# Side-chain replacements in a minibinder for a metal-dependent transcriptional regulator

The target was a metal-dependent transcriptional regulator from an uncultured Methanolobus species.

Target sequence: MMLSRKAENYLKAIMTIESEKGYARIKDIAGAMNVRAPSVTEMVKRLDKEGYVSYVKYGSVNLTSKGNNVARIAENRHVHLKTLLMDIIHVPENIAEKDASVLEQQLHDVTIEKMKKYVRSRRPEL

Starting binder sequence: MTEEAKEELQEELEELEGQVEYLRELRAEGASPKEQKNQLRMVVDSFAEVIEFAKENGGSTEEAFAIMARIVQ

All structures and binding outcomes here were computed, and none was measured experimentally.

## Step 1: S46W

Replacing binder S46 with tryptophan weakened predicted binding. The serine, on helix 2, had hydrogen-bonded to target R25, whereas the indole only grazed it. Losing that polar contact probably cost more than the bulk returned. The starting design remained the parent.

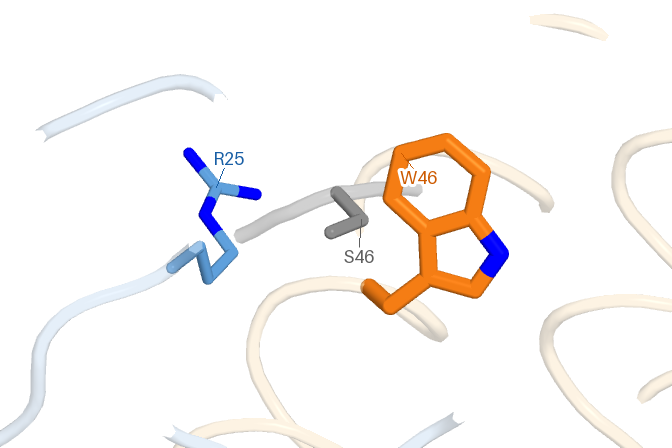
S46W beside target R25, with the old side chain gray, the new one orange and target residues blue. Here and below, any dashes link polar atoms that lie close in one sampled model; the text counts only contacts that most of the models share.

## Step 2: D45Y

D45Y, also on helix 2, was computed to be unfavorable. The aspartate had rested against target Y23 and hydrogen-bonded to it. Tyrosine lay against target K21, Y23 and R25 without that bond, suggesting that broader contact was a poor substitute for a carboxylate among basic neighbors.

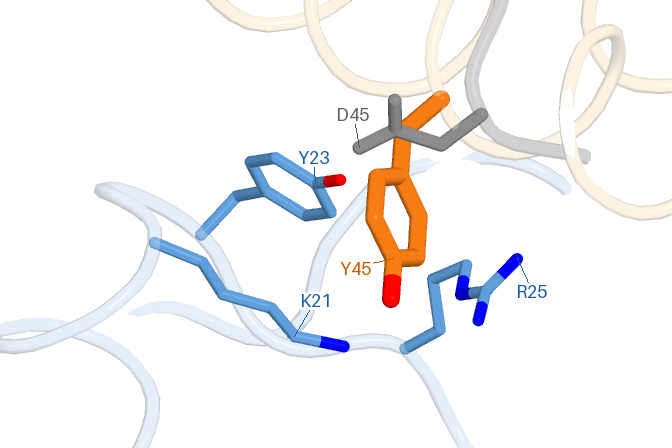
D45Y with target K21, Y23 and R25.

## Step 3: Y22H and Q39Y

Together, Y22H and Q39Y made predicted binding much weaker. On binder helix 1, Y22 had covered target loop residues V56, Y58 and G59, but histidine merely brushed V56. On helix 2, the new tyrosine retained Q39's hydrogen bond to the target Y58 backbone and added contact with G59. Lost packing at position 22 seemed the likelier cause, though neither replacement was tested alone.

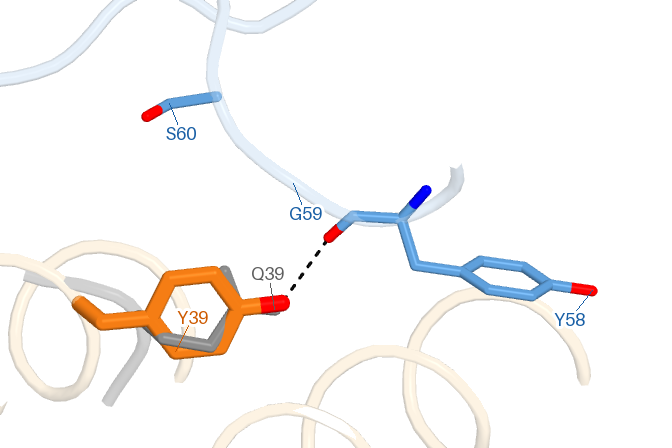
Q39Y with target Y58, G59 and S60.

## Step 4: G18L and S46W

Combining G18L with S46W had a strongly negative predicted effect. The complex could not be modelled reliably, so the new contacts were unknown. Binder G18, on helix 1, had lain at the edge of target Y58. Because S46W alone had done less harm, leucine probably added to the damage, perhaps through crowding.

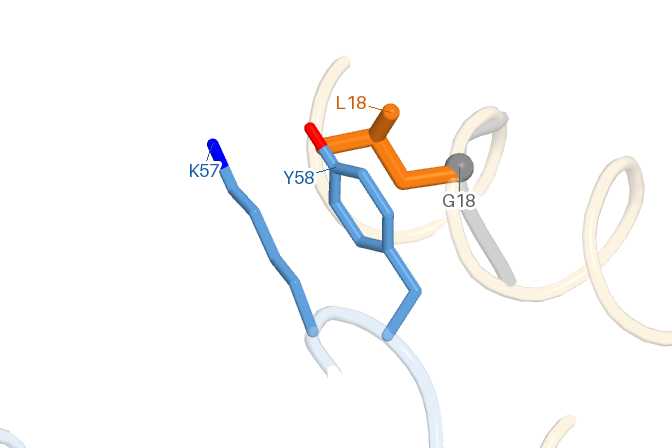
G18L laid onto the parent's pose, with target K57 and Y58.

## Step 5: M42Q

The M42Q variant was predicted to bind more weakly. Methionine, on helix 2, had nestled among target Y23, R25, G59 and S60. Glutamine kept contact with Y23 and R25 and hydrogen-bonded to the Y58 backbone, but left G59 and S60. Binder S46 also lost its bond to target R25. The site appeared to prefer a nonpolar occupant.

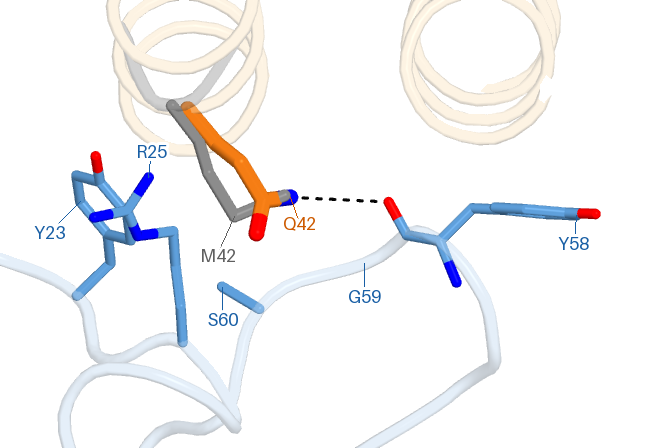
M42Q with target Y23, R25, Y58, G59 and S60.

## Step 6: Q39K and S46D

Q39K with S46D was computed to be highly unfavorable. Both replacements put charges where neutral binder side chains had made hydrogen bonds, Q39 to the target Y58 backbone and S46 to target R25. With no dependable model of the complex, the cause remained unclear.

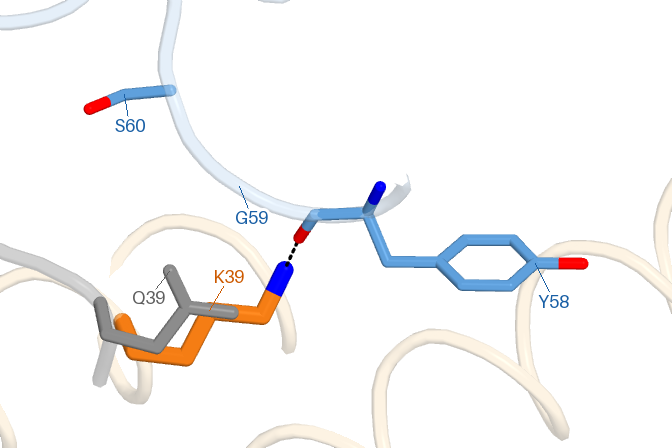
Q39K with target Y58, G59 and S60.

## Step 7: Q39S and M42W

Predicted binding was far weaker with Q39S and M42W, and the binder's placement was again uncertain. Serine may have been too short to reach the target Y58 backbone, or tryptophan too large for methionine's space between the target loops. The parent was unchanged.

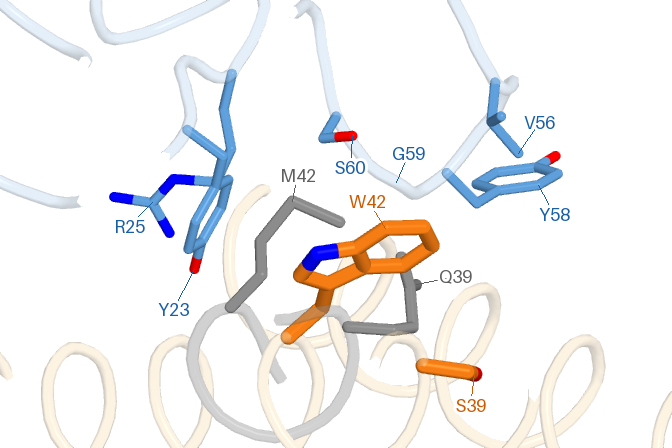
M42W and Q39S with target Y23, R25, V56, Y58, G59 and S60.

## Step 8: R41G and E49D

With R41G and E49D on helix 2, the binder was predicted to bind more tightly. R41 had leaned against target Y23, whereas glycine hydrogen-bonded to it through the backbone. The shorter D49 preserved the glutamate's salt bridges with target R25 and K27.

Nearby, binder N38 gained contact with target Y23 and a hydrogen bond to the G22 backbone, while binder D45 formed a salt bridge with target K21. Trimming the side chains may have let the helix settle closer, although their contributions were not separated. This variant became the parent.

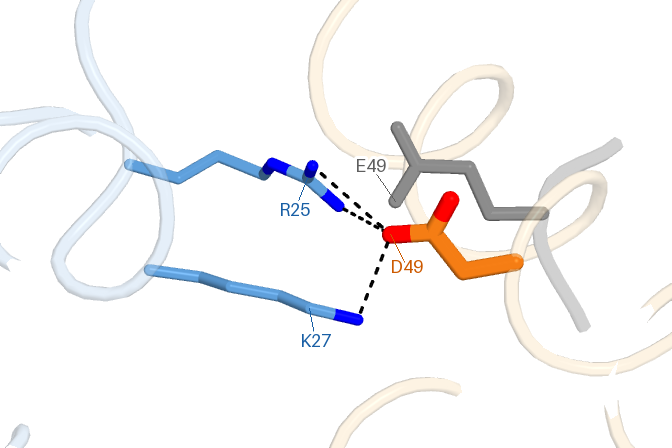
E49D with target R25 and K27.

## Step 9: E15A and Y22V

The predicted effect of E15A and Y22V was strongly negative. Alanine scarcely reached target Y58, against which E15 had rested. Valine contacted Y58 but lacked the tyrosine's reach to V56 and G59. Shortening both helix 1 side chains apparently left this target loop poorly covered.

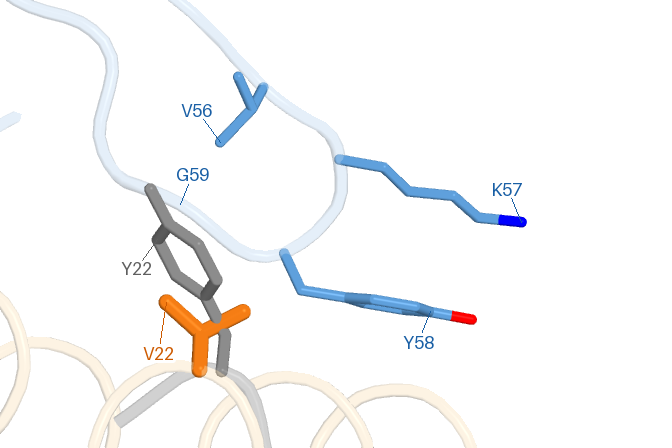
Y22V with target V56, K57, Y58 and G59.

## Step 10: G18M

G18M weakened predicted binding. Methionine made fuller contact with target Y58 than glycine had, but binder Y22 lost its packing against Y58, and binder D45 its packing against target Y23. As suspected for leucine, bulk here seemed to disturb the existing fit.

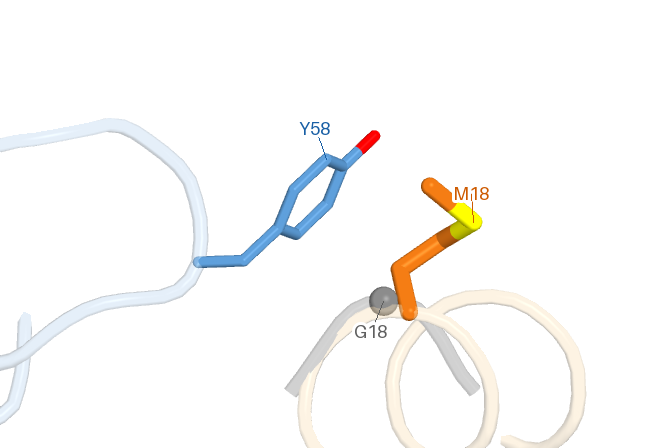
G18M with target Y58.

## Step 11: D49I

The D49I variant was predicted to bind much more weakly. Isoleucine could not replace the salt bridges with target R25 and K27, and only skimmed R25. Binder D45 lost its packing against target Y23 and moved away from the like-charged target D28. Any relief of repulsion was apparently outweighed by the lost charge pairing.

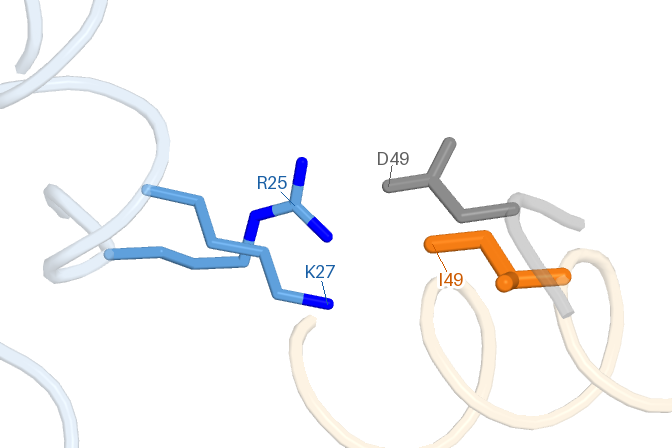
D49I with target R25 and K27.

## Step 12: D45S and S46D

D45S with S46D was computed to be very unfavorable. S45 still hydrogen-bonded to target Y23, but gave up the salt bridge with K21 and the packing against Y23 and R25. D46 exchanged serine's hydrogen bond for salt bridges with target R25 and K27, which binder D49 already engaged. The placement of an acid thus seemed to matter more than net charge.

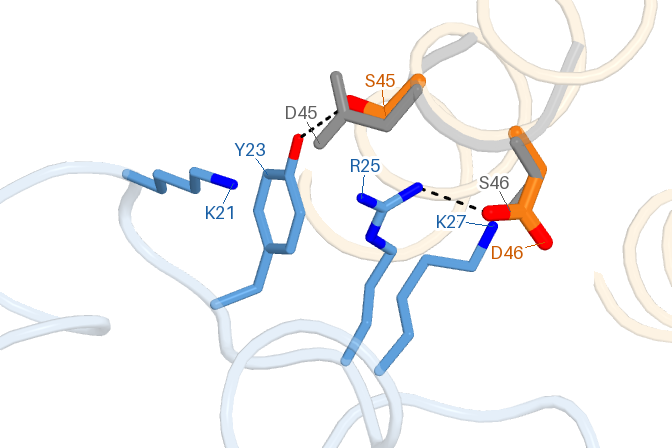
D45S and S46D with target K21, Y23, R25 and K27.

## Step 13: D45E

D45E left predicted binding essentially unchanged. Glutamate kept the salt bridge with target K21 and the hydrogen bond to Y23, and remained near D28. It gained a salt bridge with R25 but lost packing against Y23, perhaps an even trade. The parent retained D45.

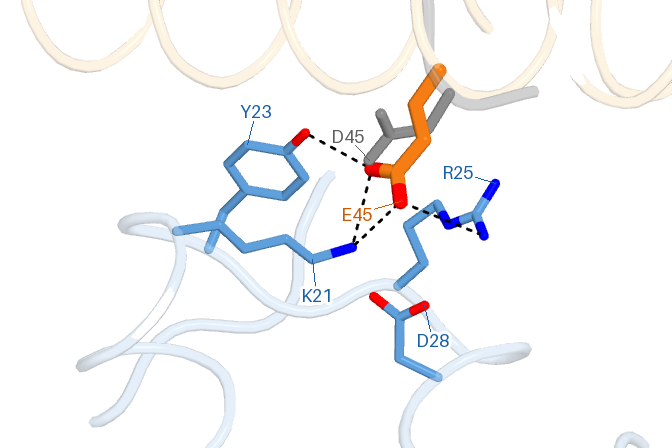
D45E with target K21, Y23, R25 and D28.

## Step 14: E15N

The predicted effect of E15N was neutral, and it was not carried forward. Asparagine made only glancing contact with target Y58, so the glutamate's packing appeared dispensable. This pointed toward Y22V as the costlier replacement in step 9, although alanine itself was never isolated.

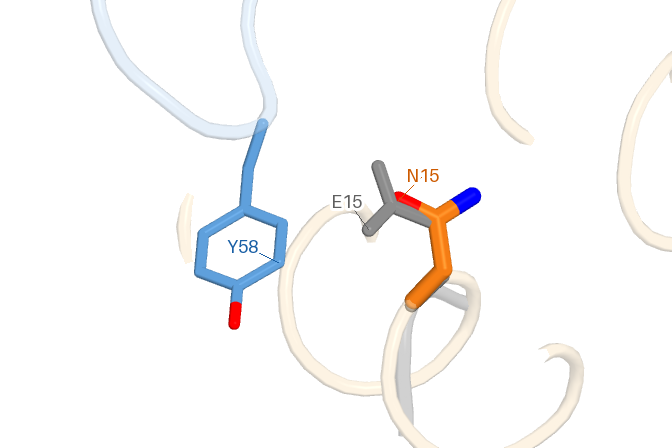
E15N with target Y58.

## Step 15: D49Q

Predicted binding was weaker with D49Q. The neutral amide hydrogen-bonded to target R25 in place of the salt bridges with R25 and K27. Binder E12 paired with K27 instead, and binder D45 lost its packing against target Y23. These polar contacts may explain why glutamine cost less than isoleucine.

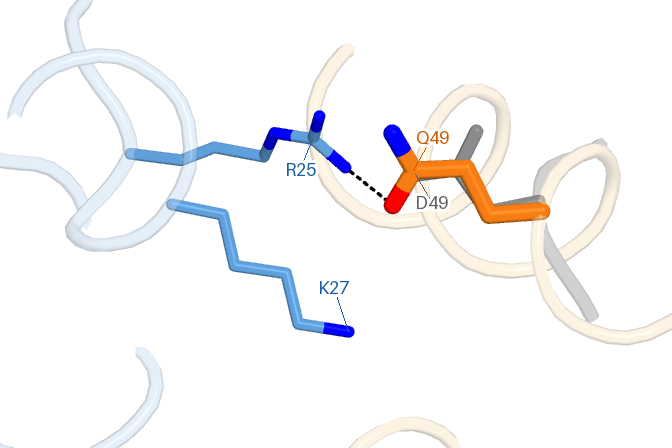
D49Q with target R25 and K27.

## Step 16: G41K

G41K had a negative predicted effect. Lysine kept the backbone hydrogen bond to target Y23 and lay against that residue. However, binder N38 and D45 lost their packing against Y23, and N38 its bond to the target G22 backbone. Glycine's advantage probably lay in leaving room for its neighbors.

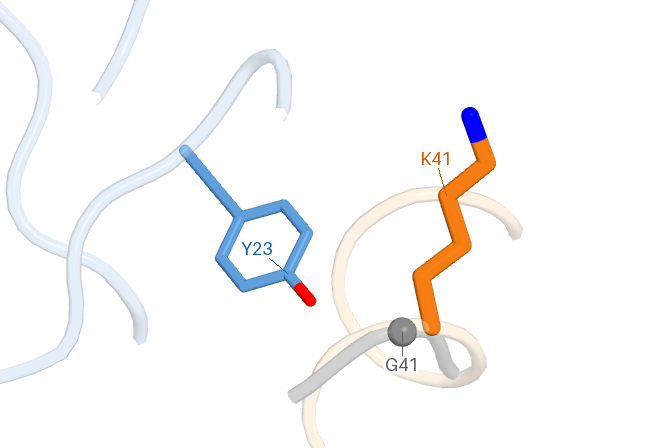
G41K with target Y23.

## Step 17: G41A and D49E

G41A with D49E was computed to be unfavorable. Alanine retained the backbone hydrogen bond and added contact with target Y23, while glutamate kept the salt bridges with target R25 and K27. Binder E12 also paired with K27, but binder D45 lost its packing against Y23 and R25. Either enlargement could have shifted the helix.

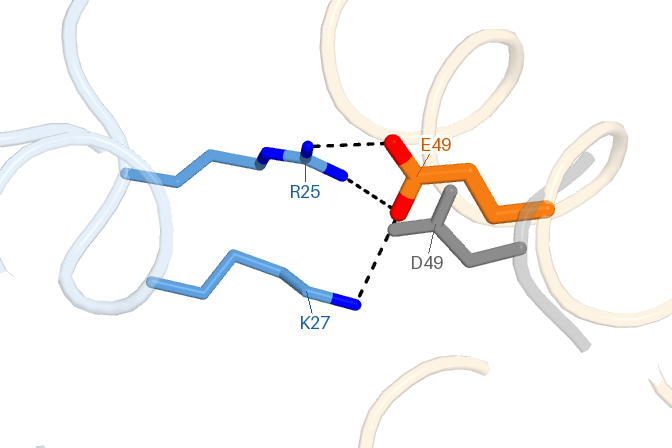
D49E with target R25 and K27.

## Step 18: M42V

M42V made predicted binding stronger and was carried forward. Valine maintained contact with target Y23, R25 and S60 but no longer reached G59, and binder N38 lost its bond to the target G22 backbone. The contacts did not explain the gain. Possibly a compact nonpolar side chain sacrificed less flexibility on binding than methionine.

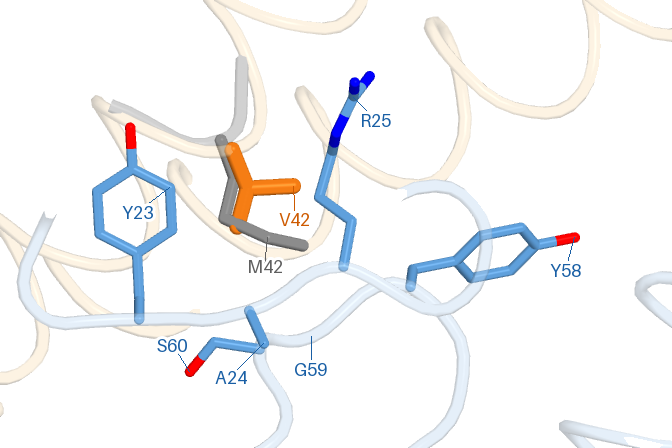
M42V with target Y23, A24, R25, Y58, G59 and S60.

## The resulting design

The best design carried R41G, M42V and E49D. It was predicted to bind much more tightly than the starting design, with a confidently modelled interface.

Final binder sequence: MTEEAKEELQEELEELEGQVEYLRELRAEGASPKEQKNQLGVVVDSFADVIEFAKENGGSTEEAFAIMARIVQ

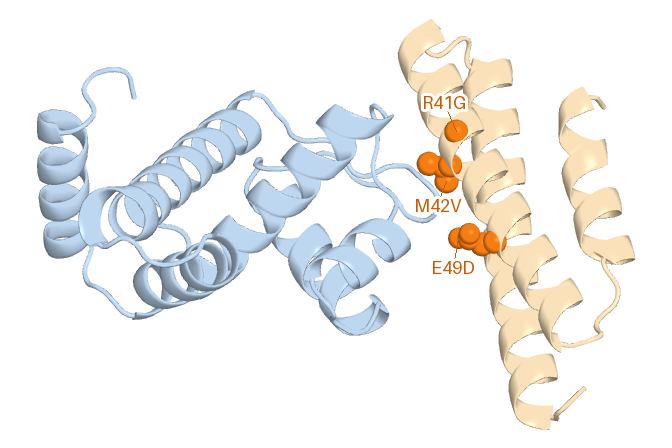
The final complex, with the target pale blue, the binder pale orange and side chains that differ from the start as orange spheres.

## What the predictions favor

Against target K21, R25 and K27, the predictions favor acids at binder positions 45 and 49: aspartate or glutamate at 45, and aspartate at 49, though its edge over glutamate was not isolated. Between them, serine at 46 supplies a hydrogen bond to R25. Around target Y23, they favor glycine at 41, room for binder N38, and a compact nonpolar residue such as valine at 42.

At the target loop containing Y58, they favor keeping binder Y22 for packing and Q39 for its bond to the backbone, although both were changed only in combinations. Position 15 appears more tolerant.

The predictions argue against bulk at positions 18, 41 and 46, glutamine at 42, and loss of charge at 45 or 49. A new contact is worth little if it displaces those that neighboring residues already make.